Biochemist: The target is a ferritin/DPS domain-containing protein from Clostridia, possibly just one domain of it, and the binder is a 63-residue minibinder.

Target sequence: MDYEKKELLNQLHGPVNVPHVNEPYPPIKVMEANPRYARILLESYAGNVSEMTAINLYLYHHYDSDDELPEFADIVEAVAIVEMHHLEILAKLIILLGGDPRYHGSDGAWWSGRYVDYLTGEPCLQIHADIRAESAAITQYRQQIIAIDDPYVQAMLQRIIKDEQLHLAIFRKLLNKYCPKPSCKP

Starting binder: MTPEEKREETVAFMVWYSKAMQAQLGPEGYPIDEEAVYKRLEIYLDTPEDVRIARALVLELLR

In silico complex, binder last:
Amino acid sequence: MDYEKKELLNQLHGPVNVPHVNEPYPPIKVMEANPRYARILLESYAGNVSEMTAINLYLYHHYDSDDELPEFADIVEAVAIVEMHHLEILAKLIILLGGDPRYHGSDGAWWSGRYVDYLTGEPCLQIHADIRAESAAITQYRQQIIAIDDPYVQAMLQRIIKDEQLHLAIFRKLLNKYCPKPSCKP
Amino acid sequence: MTPEEKREETVAFMVWYSKAMQAQLGPEGYPIDEEAVYKRLEIYLDTPEDVRIARALVLELLR
């Protein structure tokens, strides 16, 4: 990473290198092993709506948009790094709950690169897809908080949601900055 | 949250999830499968009765 690009990433959140909220993650703990809860978390780990999908979606958008929209490309790379931390947290929780964090969702279907919405050559559509991905992640994590009666897991998912809300806000700002809507016409 | 409220939220989530996947993948890429709906509800809900009730509602709302 060149010095100019590194300096830009450091300025996204003041002194931090990546876009996450300035709050610590709570301890990675569970009340007790629960294989059903492990299966629930597998969906956000490597299902269709998942950290694995988000990482690869943002990495592809980074590769594809770097020439045309370098600020977006740099930001999605930084966001992908945060999603890698979320992936690690979920993997550790899955193990503590008695699961095995292989790359498949709750139904056992292996993660697939076709879950990624590539949108080659279309940075504004890519930003829209990234907004949808963040919104879906928040919706799914909220449902998992409802389904999982474990206060340690709930606290961690609530903390992860804060990062996703920050990402959503960042992508909305990018959309407004680079993709102004034309006049509405019937 | 009461068990009924949890069931109601889970039904709403499953309808939303199914519609989102069909919009992304098309009906051929994500067909509504009664067994798949059952398996997903089984992991989210605590009792077989809640799963049975929720499954019926999800399938009705997706018709």

Where is the site?

Structural biologist: It spans helical stretches of the target around Arg36 to Glu43 and Ala136 to Ala147, plus loop residues such as Asn48 and Asp107. The binder meets it mainly with its first and second helices. Nothing here is measured: the structures are computed, and so is the effect of every edit.

Biochemist: Does Thr10Ser/Arg40Lys/Glu42Phe weaken the binder's hold?

Structural biologist: Yes, the predicted hold is far weaker, with no reliable pose. Originally, binder Thr10 hydrogen-bonds to target Gln143, binder Arg40 forms salt bridges with target Glu43 and Asp107, and binder Glu42 grazes target Arg36. Lysine keeps the charge but has less reach, though no single edit can be blamed.

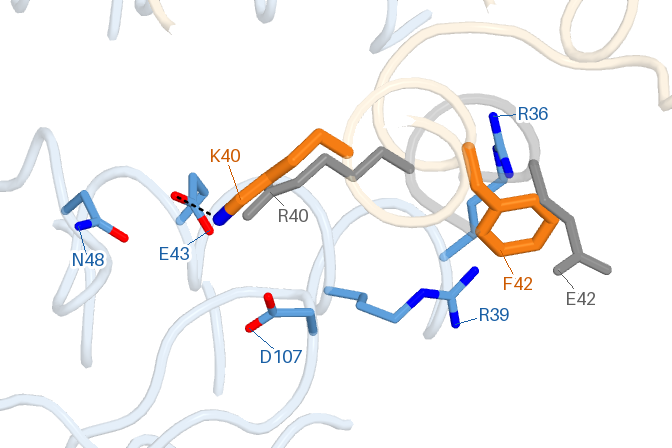
Arg40Lys/Glu42Phe near target Arg36, Glu43 and Asp107, with old side chains gray, new ones orange and target residues blue. Dashes in these pictures mark polar contacts in a single prediction; the text follows the consensus of the predictions, so the two can differ.

Biochemist: Does Tyr44Thr outperform the running best, still the starting design?

Structural biologist: No, it is predicted to underperform badly, and its placement is uncertain. Tyr44, on the binder's second helix, rests against target Ile40, Gln143 and Ala147. Threonine is probably too short to bridge those target helices.

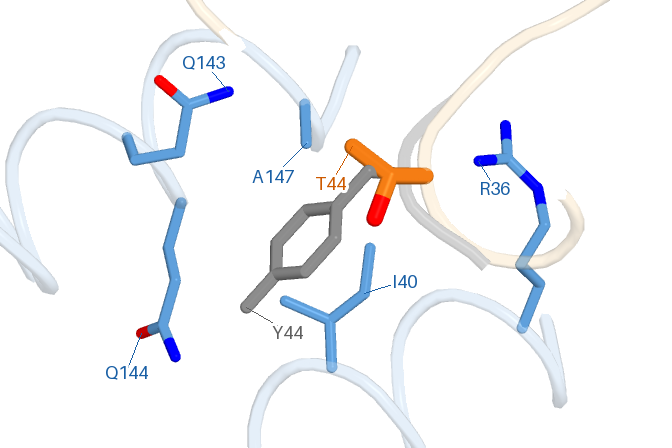
Tyr44Thr laid onto the earlier pose, near target Ile40, Gln143 and Ala147.

Biochemist: Is the binder worse after Phe13Ser/Met21Ile/Gln24Ile?

Structural biologist: Yes, much worse in the prediction, which finds no convincing pose. Along the binder's first helix, Phe13 covers target Thr139, Gln140 and Gln143, Met21 touches target Asn48, and Gln24 hydrogen-bonds to the backbone of target Tyr115. Losing the ring or the amide could each matter.

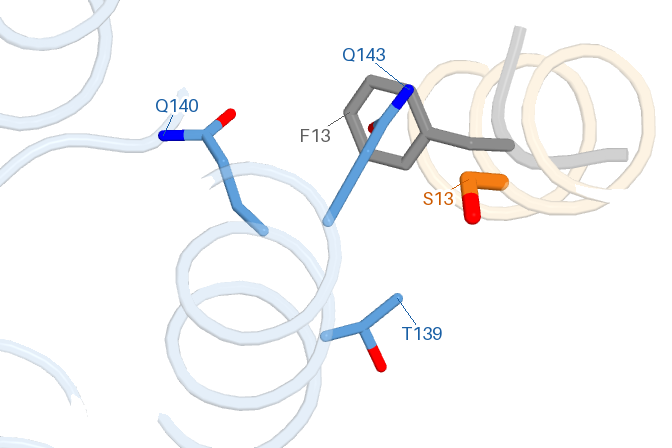
Phe13Ser beside target Thr139, Gln140 and Gln143.

Biochemist: Where does Arg40His/Ile43Pro stand relative to the running best?

Structural biologist: Far behind, as modelled, with no dependable pose. The edits remove the arginine that pairs with target Glu43 and Asp107, and the isoleucine that lies against target Arg39 and Ile40 while its backbone bonds to target Arg36. This mutant cannot separate their effects.

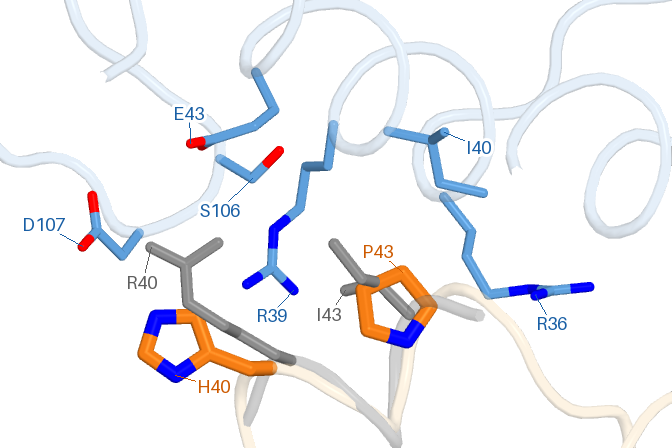
Arg40His/Ile43Pro laid onto the earlier pose, near target Arg36, Ile40, Glu43 and Asp107.

Biochemist: Is Lys6Leu going to bind worse?

Structural biologist: Yes, it is expected to bind far worse, and no clear pose emerges. Binder Lys6, in the first helix, touches target Ile146 and sits near the like charge of target Arg36. Leucine would seem to suit that spot, so the contacts don't explain this.

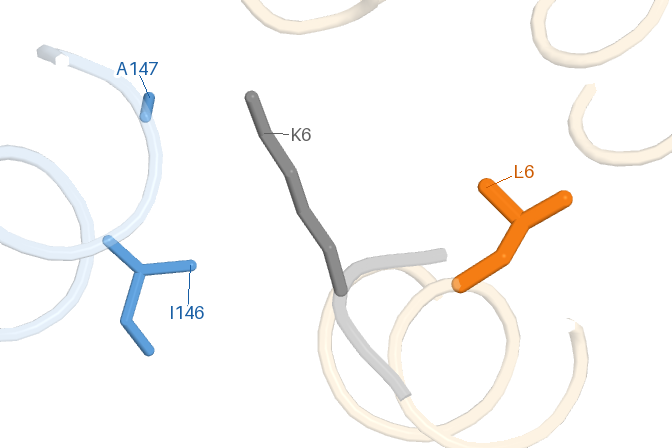
Lys6Leu laid onto the earlier pose, near target Ile146 and Ala147.

Biochemist: Does Phe13Asp loosen the hold?

Structural biologist: Yes, the computed hold drops sharply, leaving no trustworthy pose. This time position 13 changes alone. A short, charged side chain probably cannot replace a ring lying across target Thr139, Gln140 and Gln143, and burying it would be costly.

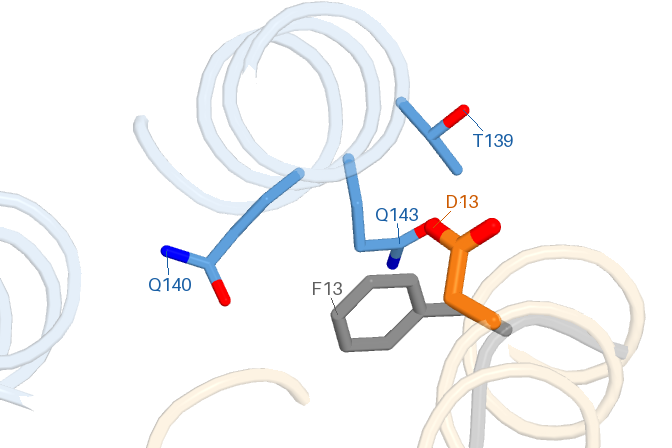
Phe13Asp laid onto the earlier pose, beside target Thr139, Gln140 and Gln143.

Biochemist: Does Phe13Tyr/Leu25Tyr outperform the running best?

Structural biologist: Yes, by a wide predicted margin, and it becomes the running best. Binder Tyr13 keeps a ring against target Gln140 and Gln143 and adds a hydrogen bond to Gln140. Binder Tyr25 hydrogen-bonds to target Asn48, which leucine only brushed. Hydroxyl-bearing rings plausibly suit these amides, though the edits share the credit.

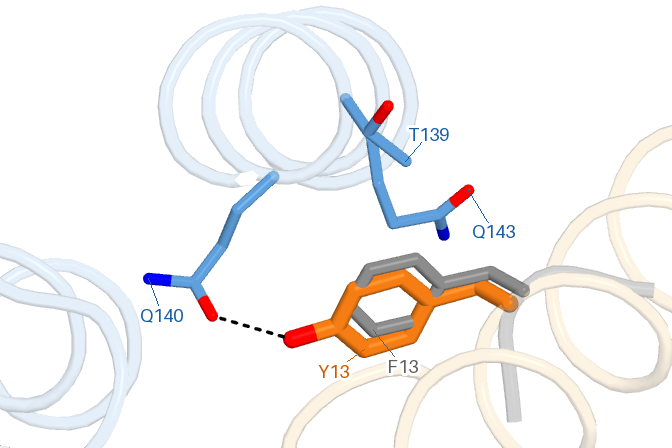
Phe13Tyr beside target Thr139, Gln140 and Gln143.

Biochemist: Is that binder worse after Trp16Tyr/Tyr25Asn/Ile43His?

Structural biologist: Yes, it is predicted to bind much worse, in a different pose. Binder Trp16 lay against target Ala136 and Thr139, whereas Tyr16 lands around target Cys124, Leu125 and His128. Binder Asn25 and His43 find no lasting partner, giving up the bonds to target Asn48 and Arg36. Several anchors seem to go together.

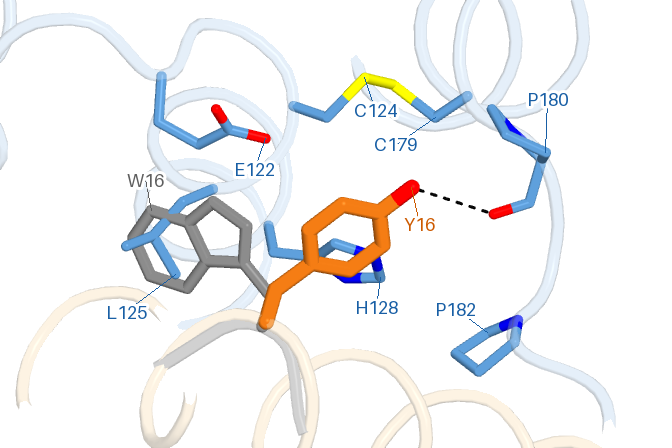
Trp16Tyr with the old binder laid onto the new pose, near target Cys124, Leu125, His128 and Pro182.

Biochemist: Where does Lys6Gln/Tyr17Glu/Arg40Phe stand?

Structural biologist: Far behind the running best in the prediction, without a credible pose. Binder Lys6 was only skimming the target, but binder Tyr17 hydrogen-bonded to target Glu43, and binder Arg40 paired with that same glutamate. Adding an acid there while removing a positive charge may cause repulsion.

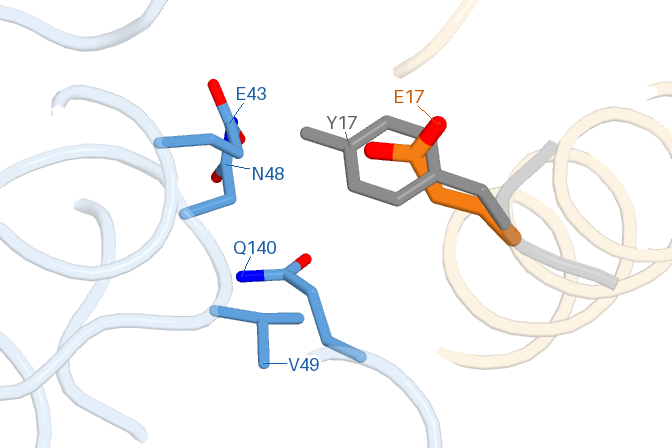
Tyr17Glu laid onto the earlier pose, near target Glu43, Asn48 and Val49.

Biochemist: Is Leu45Phe going to bind worse?

Structural biologist: No, it is expected to bind better, and it is carried forward. This binder loop residue only grazes target Arg36 before and after, so its own contacts don't explain the gain. Binder Lys39 newly touches target Asp107 and bonds to its backbone, suggesting an indirect effect.

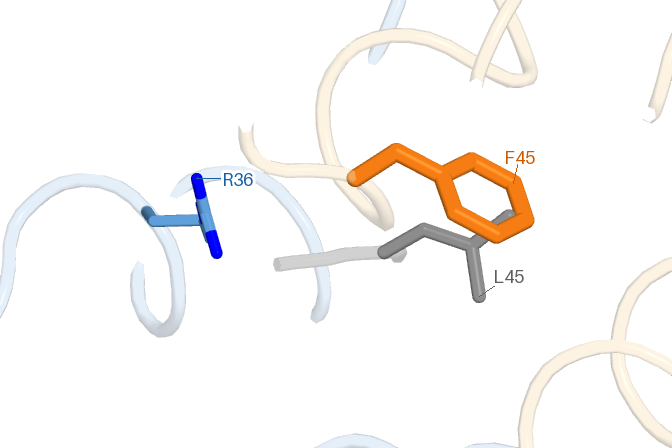
Leu45Phe beside target Arg36.

Biochemist: Does Ile43Pro alone reduce the hold?

Structural biologist: Yes, the modelled hold is greatly reduced, and the pose shifts. Binder Pro43 keeps none of isoleucine's contacts with target Arg36, Arg39 and Ile40. Farther away, binder Gln24 and Tyr25 lose their hydrogen bonds. Proline may reshape the end of the second helix in a way this sequence cannot accommodate.

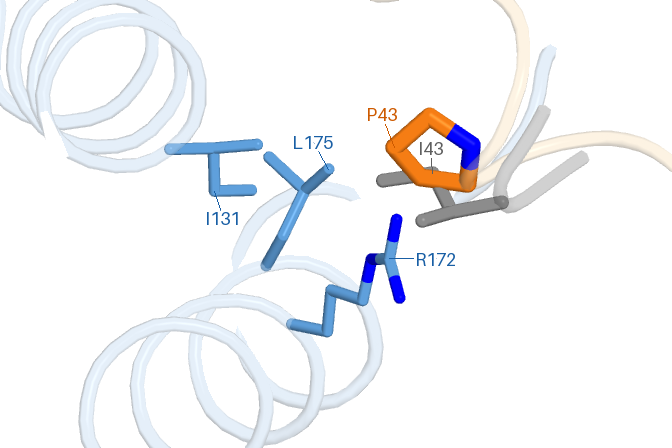
Ile43Pro with the old binder laid onto the new pose, near target Ile131, Arg172 and Leu175.

Biochemist: Does Thr10Leu/Tyr13Asn/Arg40Tyr outperform the running best?

Structural biologist: No, it falls far short in the prediction, with no settled pose. Binder Thr10 was just brushing target Gln143, but the other edits remove the ring on target Gln140 and the charge facing target Glu43 and Asp107. That fits a need for a ring at binder position 13, without isolating it.

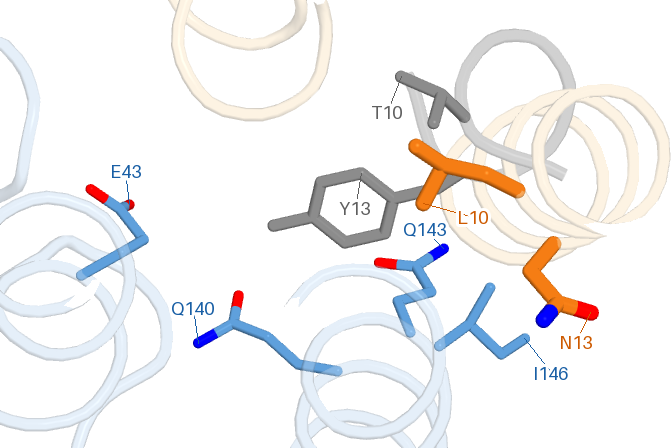
Tyr13Asn/Thr10Leu near target Gln140, Gln143 and Ile146.

Biochemist: Is the binder worse after Arg40His alone?

Structural biologist: Yes, predicted binding is far worse. Binder His40 touches target Asp107, but the salt bridges to Asp107 and Glu43 are gone. Histidine is shorter and mostly neutral, and apparently nothing in this mutant makes up for that.

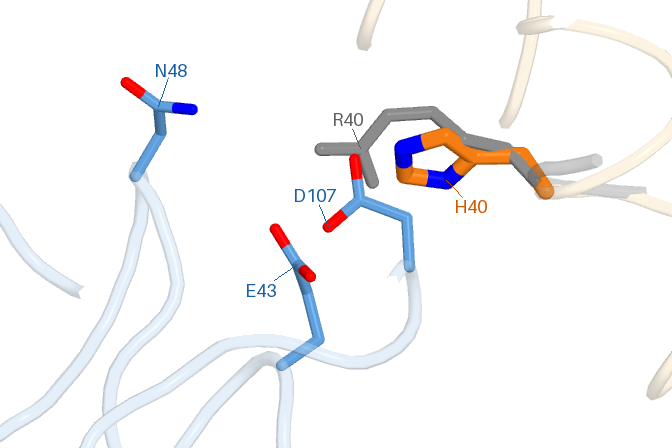
Arg40His near target Glu43, Asn48 and Asp107.

Biochemist: Where does Glu9Ala/Arg40His/Ile43Pro stand?

Structural biologist: Ahead, as computed, and it becomes the running best. Binder Ala9 touches target Ile146, as glutamate did. Binder His40 rests on target Glu43 without a salt bridge, while binder Pro43 keeps the backbone bond to target Arg36 and nestles against Arg36, Arg39 and Ile40. Binder Lys39 trades its bond to target Asp107 for one to target Arg39, which binder Glu42 now touches too.

His40 and Pro43 each fared badly alone, and together in the starting design. They may complement each other only in this improved background, or depend on Ala9; no mutant settles which.

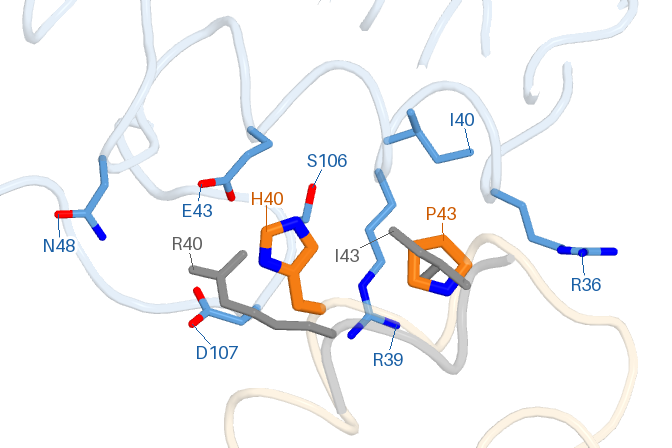
Ile43Pro/Arg40His near target Arg36, Arg39, Ile40 and Glu43.

Biochemist: Is Lys6Gln/Lys39Glu going to bind worse?

Structural biologist: Yes, it is expected to bind worse, so neither edit is kept. Binder Gln6 loses lysine's faint contact with target Ile146, and binder Ala9 comes off that residue too. Binder Glu39 retains the backbone bond to target Arg39 but puts an acid against target Asp107. That may outweigh a new bond from binder Tyr25 to the backbone of target Tyr115.

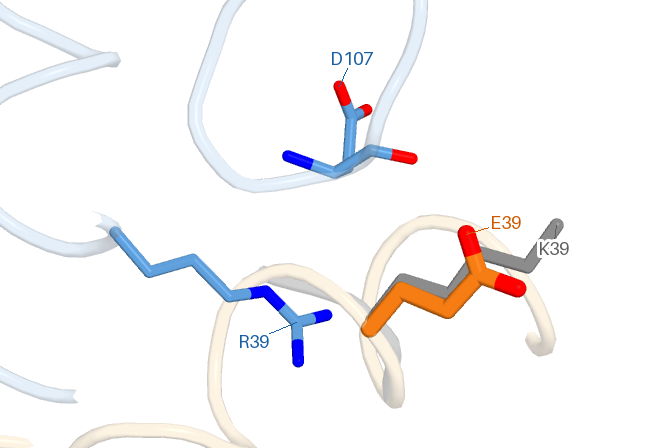
Lys39Glu beside target Arg39 and Asp107.

Biochemist: Which design is best overall?

Structural biologist: The one carrying Glu9Ala/Phe13Tyr/Leu25Tyr/Arg40His/Ile43Pro/Leu45Phe. It is predicted to bind far better than the start, with a confidently modelled interface.

Final binder: MTPEEKREATVAYMVWYSKAMQAQYGPEGYPIDEEAVYKHLEPYFDTPEDVRIARALVLELLR

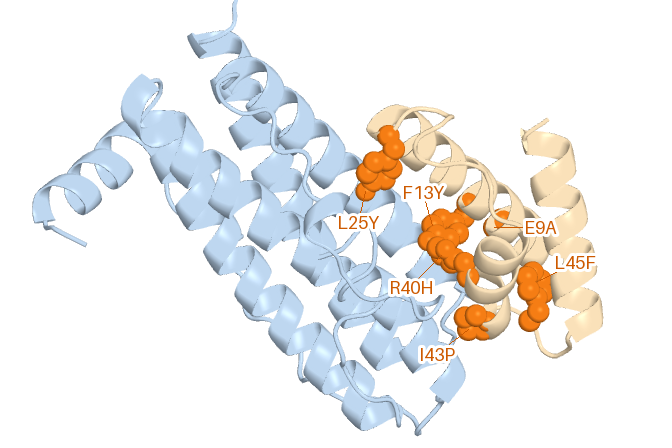
The whole final complex, with the target pale blue, the binder pale orange and side chains that differ from the start as orange spheres.

Biochemist: What does this target want from a binder?

Structural biologist: The predictions favor aromatic side chains, often with hydrogen-bonding tips. Binder position 13 wants a ring over target Gln140 and Gln143, and position 44 a large side chain, like tyrosine, across target Ile40 and Ala147. The best design also sets Trp16 on target Ala136 and Thr139, Tyr17 by target Glu43, and Tyr25 by target Asn48, though none was changed alone. Phenylalanine is favored over leucine at binder position 45.

Around target Arg36 and Arg39, the models use backbone hydrogen bonds and salt bridges from binder Asp46 and Glu42. Binder positions 40 and 43 work as arginine and isoleucine, or as histidine and proline alongside Ala9 and the earlier gains.

The predictions argue against shrinking binder positions 13 or 44, replacing Lys6 with leucine, or introducing His40 or Pro43 singly. More tentatively, they disfavor acids facing target Glu43 and Asp107.